# Varying a minibinder against a MarR family regulator

The target was a bacterial transcriptional regulator of the MarR family, possibly a single domain of it. Its site was mostly helical, an alanine-rich surface bordered by loops and charged side chains.

Target sequence: MNKNVDAALHAVFEANRILRDAGEHLAAAAGQTHSRRMILQAAGEGATVPDIARRLGLQRQSVQRVADELVHEGLARYEDNPQHRRSQLLVVTKAGDAALAVIHRAHAKWVDDIEAAVGPLDWAALRAGLERITRAVRDQDAPVSVTSRRSERDAHGASRK

The starting minibinder, 63 residues long: MSEVFRNLSPEEMRDLEPYARNFMRKLRRRGPGAVREGRQLFADAAEDGSESVEAAYELLLEL

All structures and changes in binding described here were computed, and none was measured.

In the starting model, the binder's second helix ran from target Lys94 across Leu75 and Ala95 toward Glu73 and Gly31. Its third helix lay against target Val102 and Arg105, and its fourth reached Lys94 and Ala98. Each round made substitutions in the running best and was compared with it.

## Around target Ala30 and Val102

Round 1, G38I+L41S+V53Y, ranked far worse than the start. Binder Gly38 had grazed target Ala29, Leu41 had rested on Ala30, Val102, Arg105 and Ala106, and Val53 had met Ala98. The variant could not be placed reliably on the target. Crowding by the larger side chains at 38 and 53 was plausible, but no single substitution could be blamed.

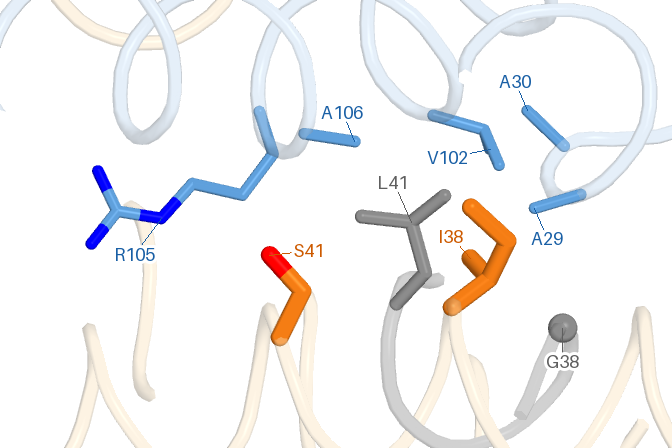
L41S and G38I near target Ala29, Ala30, Val102 and Arg105, with old side chains in gray, new ones in orange and target residues in blue. The close-ups each come from a single predicted structure, whose polar contacts are dashed; the text counts only contacts that most of the models share.

In round 2, L41A left the ranking about level and was not kept. The shortened third-helix side chain only brushed target Val102. Elsewhere, binder Asp44 gained a backbone hydrogen bond and Glu47 a salt bridge with target Arg105, while Lys26 lost its hydrogen bond to Gly31. Leucine's bulk appeared dispensable here.

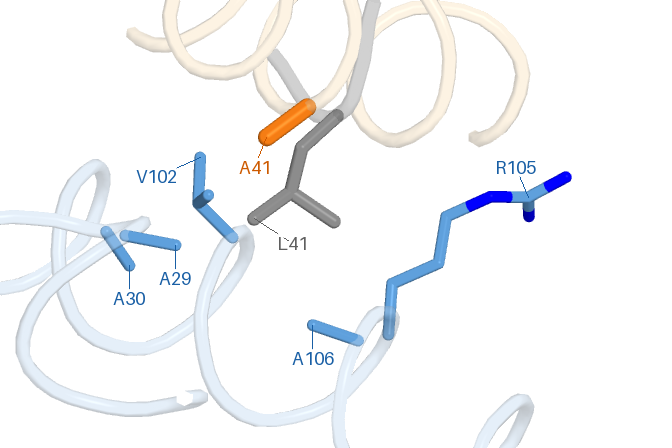
L41A beside target Ala30, Val102, Arg105 and Ala106.

Round 3, L8F+F23L, was favored by the calculation and became the running best. Binder position 8, in a loop, still lay against target Lys94, and position 23, in the second helix, against Ala30. Binder Leu41 shifted from target Val102 and Arg105 toward Ala29, and Ser52 reached Ala98. The resized hydrophobic residues may have seated the binder better, though their effects were not separated.

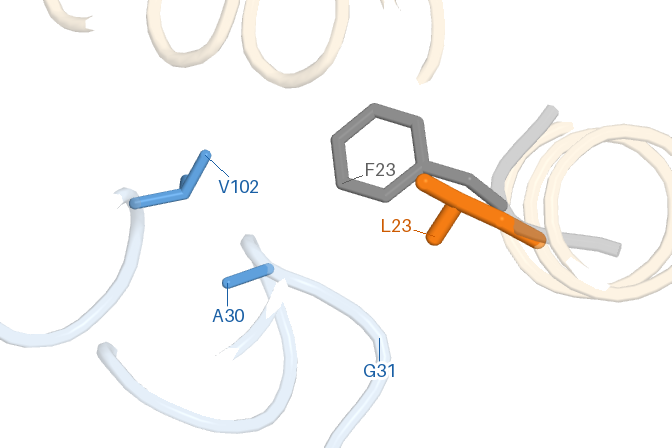
F23L with target Ala30, Gly31 and Val102.

## The second helix, along target Glu73 and Leu75

L16K+Y19K, in round 4, ranked far worse. Binder Leu16 had covered target Ala95, and Tyr19 had covered Leu75, Ala95 and Ala99. With the lysines, no dependable complex emerged. Burying charge on a nonpolar patch costs hydration without supplying a partner, which was a likely explanation.

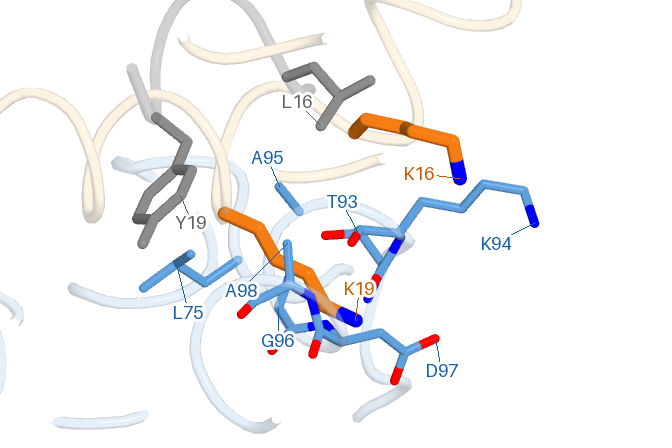
Y19K and L16K laid onto the earlier design's pose, near target Leu75, Lys94, Ala95 and Ala98.

The calculation strongly favored P18R in round 5, and it was carried forward. The binder's proline had scarcely reached target Glu73, whereas arginine packed against it. A positive charge suited that acidic neighbor, although no salt bridge appeared. Removing proline, which cannot donate a backbone hydrogen bond, may also have steadied the second helix.

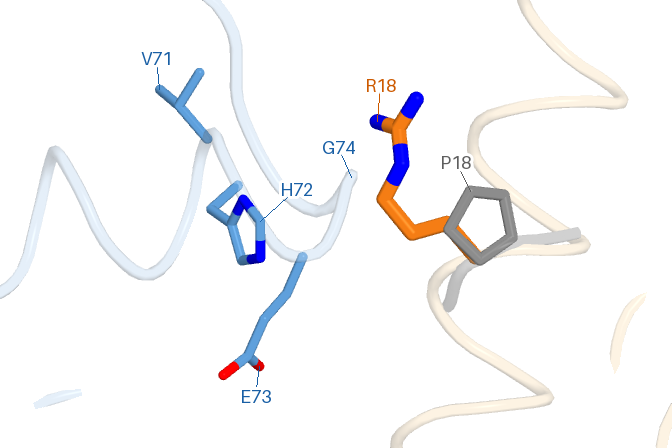
P18R beside target Val71, His72, Glu73 and Gly74.

Round 6 brought D15S+Y19R+N22H, which was strongly disfavored. Binder Asp15 had sat against target Gly74 and Thr93, and Asn22 had skimmed Glu73. Tyr19, besides its nonpolar packing, had by now formed hydrogen bonds to the target backbone at Ala30 and Glu73. The variant's placement was uncertain, and a charge at 19 was again a suspect, though not an isolated one.

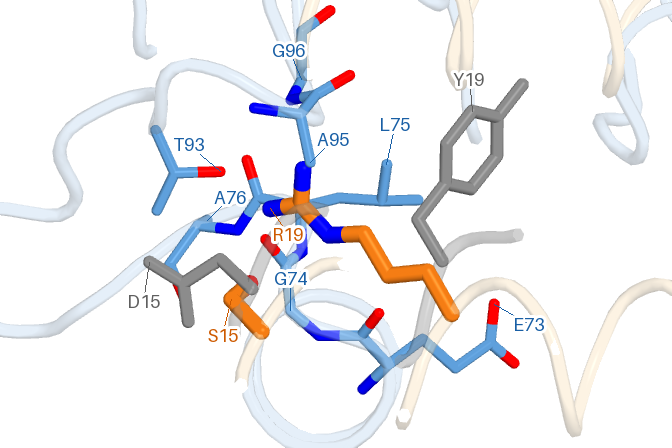
Y19R and D15S superimposed on the earlier pose, with target Glu73, Gly74, Leu75, Thr93 and Ala95.

## Around target Lys94 and Ala95

In round 7, E12W+G38L+A45Q ranked far worse. Binder Glu12 had contacted target Lys94, Gly38 had lain just within reach of Ala29, and Ala45 had fitted against Val102 and Arg105. No convincing arrangement was found for the variant. Every substitution added bulk, so the helices may have been unable to approach closely.

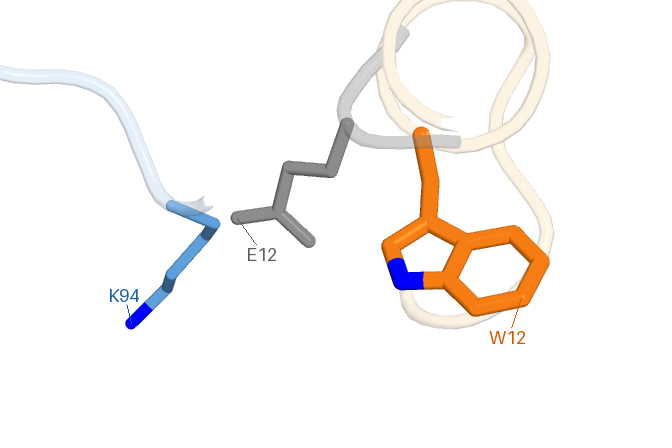
E12W laid onto the earlier pose beside target Lys94.

S52W was disfavored in round 8. This fourth-helix serine had touched target Ala98, while tryptophan lay on Lys94 and Ala95 instead. Binder Phe8 and Glu12 lost Lys94, and Tyr19 lost Ala95, suggesting that the large ring made its contacts at its neighbors' expense.

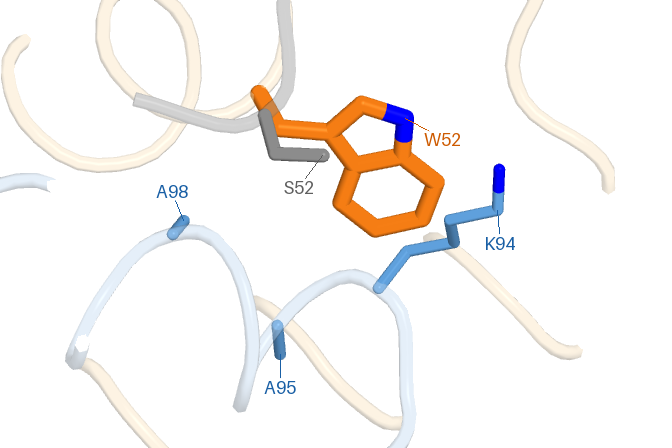
S52W with target Lys94, Ala95 and Ala98.

Round 9, E12L, ranked worse. Leucine still reached target Lys94 from the second helix, but binder Phe8 lost that residue, Tyr19 lost Ala95 and Ser52 lost Ala98. An acidic side chain may have suited the lysine's surroundings better, even without a modelled salt bridge.

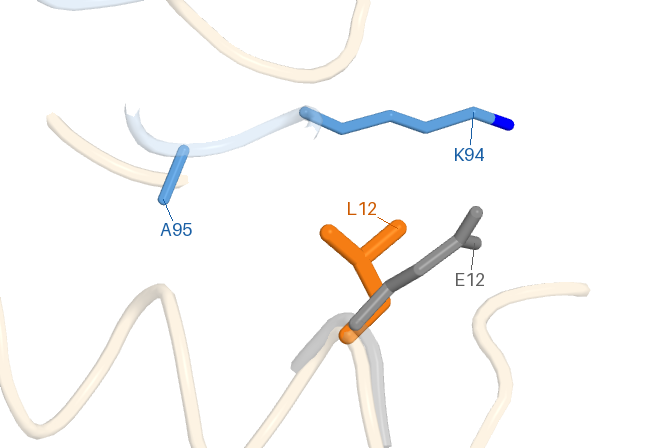
E12L next to target Lys94 and Ala95.

The calculation disfavored F8Q+L16W in round 10. Binder Gln8 hydrogen-bonded to target Lys94 where phenylalanine had packed, and Trp16 spread beyond Ala95 to Lys94 and Ala98. Farther along, binder Tyr19 and Leu23 lost their interactions with target Ala30. Extra bulk at one end may have tilted the helix away at the other.

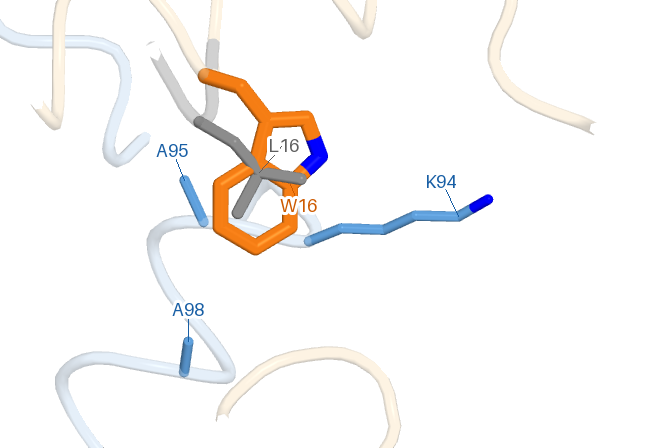
L16W against target Lys94, Ala95 and Ala98.

With F8D+L16D, round 11 ranked far worse. Binder Asp8 held no lasting contact in place of the one with target Lys94, and Asp16 only grazed Ala95. Binder Glu12, Ser52 and Val53 also lost packing, although Arg18 gained hydrogen bonds to the target backbone. Nonpolar coverage seemed to matter more here than placing acids near a lysine.

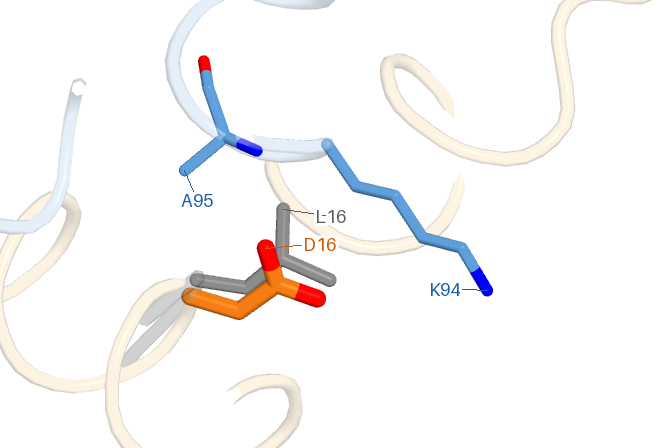
L16D near target Lys94 and Ala95.

## The edges at target Arg105 and Glu73

D44E made no appreciable difference in round 12 and was set aside. Either acid at this third-helix position formed a backbone hydrogen bond to target Arg105, an interaction that need not depend on side-chain length.

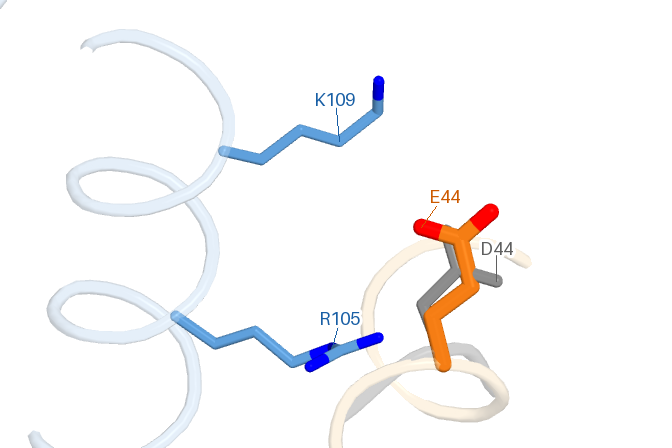
D44E with target Arg105 and Lys109.

Round 13, N22S+L41A+D44E, ranked better and became the running best. Binder Ser22 settled against target Glu73, which asparagine had only skimmed, Glu44 added packing on Arg105, and position 41 stayed marginal. Binder Glu47 gained a salt bridge to target Arg105, and Glu11 reached Arg77. L41A and D44E had each been neutral alone, so the gain could have come from N22S or from the combination.

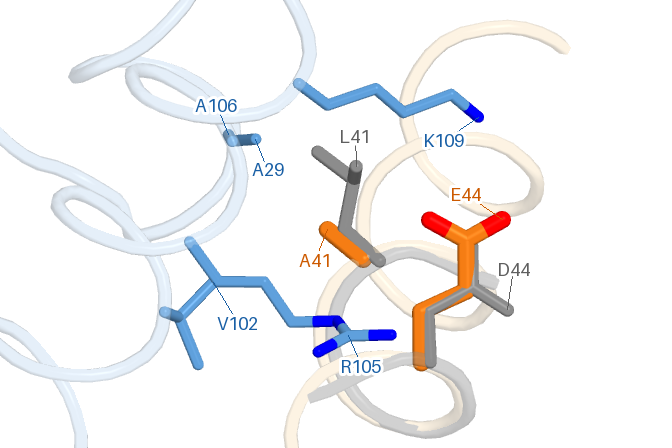
L41A and D44E near target Ala29, Val102 and Arg105.

In round 14, S22H+D48Q ranked about the same and was not adopted. Histidine preserved the contact with target Glu73. Binder Gln48 still lay against target Arg105 but could not keep aspartate's salt bridge, and Glu44 and Glu47 lost their polar links to it. The contacts did not explain why these losses cost so little.

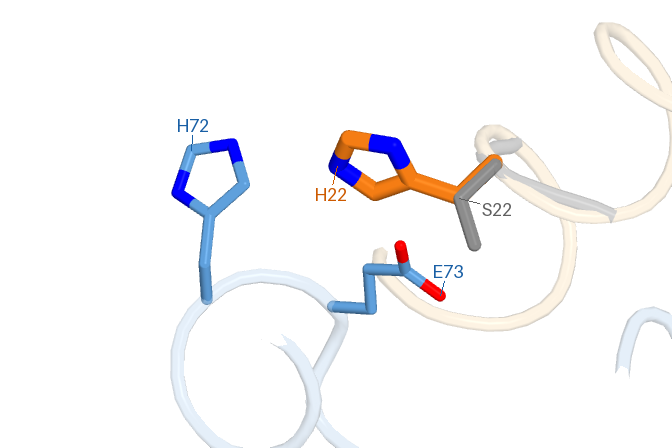
S22H beside target His72 and Glu73.

## The middle of the second helix

Y19M+S22M+L23K was strongly disfavored by the calculation in round 15. Binder Tyr19 had spanned the target's Leu75 patch, Ser22 had met Glu73 and Leu23 had covered Ala30. The variant gave no trustworthy binding geometry. Losing the aromatic ring and putting a charge against Ala30 were both plausible causes.

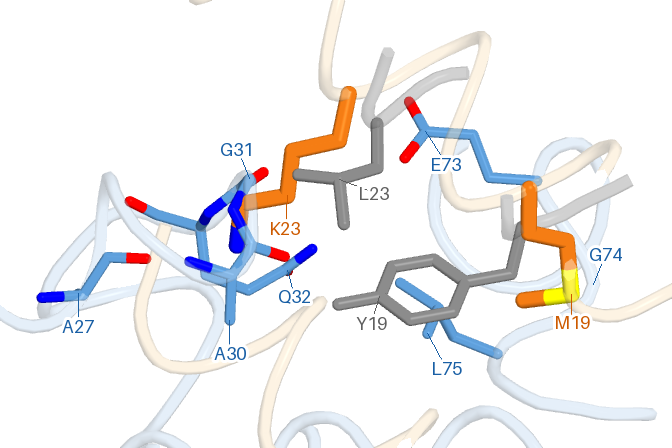
Y19M and L23K overlaid on the earlier pose, with target Ala30, Gly31, Glu73 and Leu75.

Round 16, Y19N+S22Q+K26Y, ranked worse. Binder Asn19 kept target Leu75 and Ala95 and added a hydrogen bond to the Glu73 backbone, but no longer reached Ala30 or Ala99. Gln22 stayed on Glu73. Binder Tyr26 touched target Gly31 without lysine's hydrogen bond there or its salt bridge to Glu73. The losses at either 19 or 26 could have accounted for the drop.

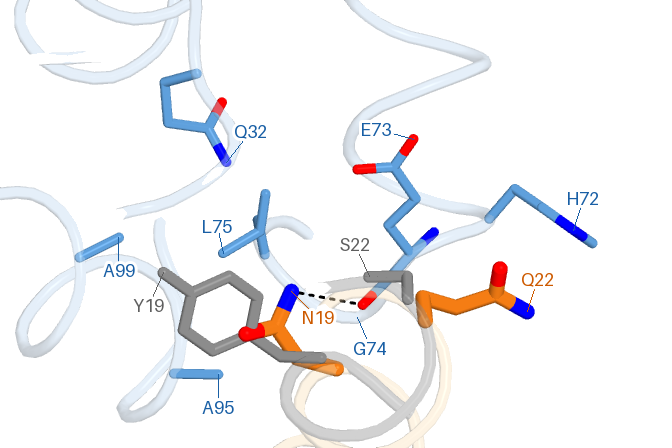
Y19N and S22Q among target Glu73, Leu75, Ala95 and Ala99.

For Y19N+V53I, in round 17, the ranking was far worse. Binder Asn19 again fell short of target Ala30 and Ala99, while Ile53 kept Ala98 and exchanged Val102 for Ala101. Binder Ala45, Glu47 and Asp48 all lost interactions with target Arg105. The larger residue at 53 may have displaced the third helix, but it was never tested alone.

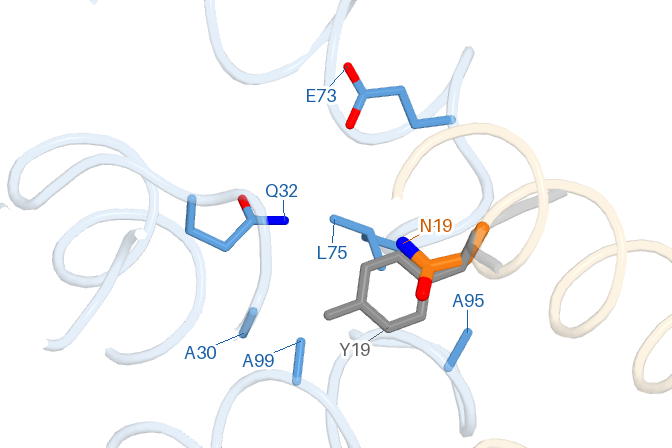
Y19N with target Ala30, Glu73, Leu75, Ala95 and Ala99.

R18L, in round 18, was neither favored nor disfavored, so arginine stayed. Binder Arg18 had been hydrogen-bonded to the backbone of target His72, whereas leucine rested on Gly74. Because an uncharged, helix-friendly residue did about as well, the gain in round 5 probably owed more to removing proline than to adding charge.

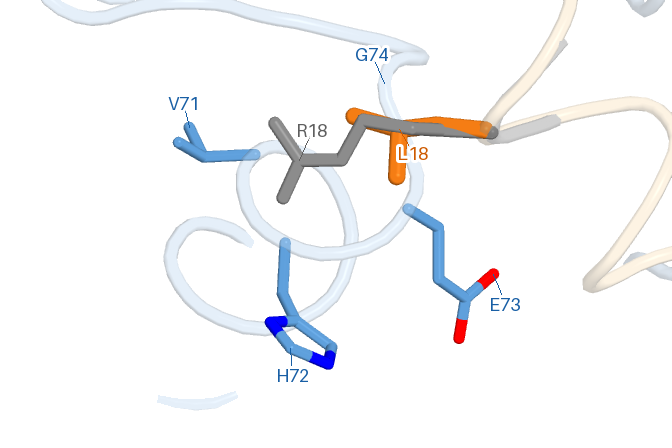
R18L beside target Val71, His72, Glu73 and Gly74.

## The whole interface

The best design overall came from round 13. It carried L8F+P18R+N22S+F23L+L41A+D44E, ranked far better than the start and had a confidently predicted interface.

Its sequence: MSEVFRNFSPEEMRDLERYARSLMRKLRRRGPGAVREGRQAFAEAAEDGSESVEAAYELLLEL

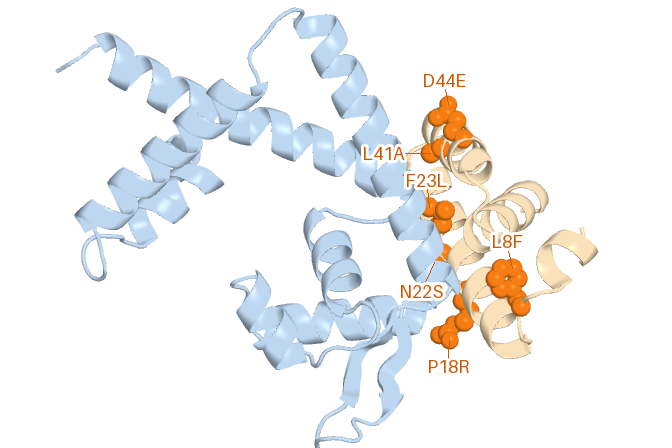
The final complex, with the target in pale blue, the binder in pale orange and side chains that differ from the start as orange spheres.

The predictions favored a largely nonpolar center on the binder's second helix: Leu16 on target Ala95, Leu23 on Ala30, and Tyr19 across Leu75, Ala95 and Ala99, with hydrogen bonds to the target backbone. Every variant that replaced Tyr19 ranked lower, though each also carried other substitutions. Beside this center, the preferred design kept compact residues at binder Gly38, Ala45, Ser52 and Val53, and alanine sufficed at 41.

At the rim, the predictions favored binder Phe8 and Glu12 against target Lys94, and a helix-compatible residue such as arginine or leucine at 18. Binder Lys26 paired with target Glu73, Glu11 and Asp15 with Arg77, and Glu47 and Asp48 with Arg105, although the Arg105 bridges appeared expendable in one variant. The features to avoid, as far as the calculations showed, were proline at 18, charged residues at 16, 19 or 23, and added bulk where the binder already lay close to the target's alanines.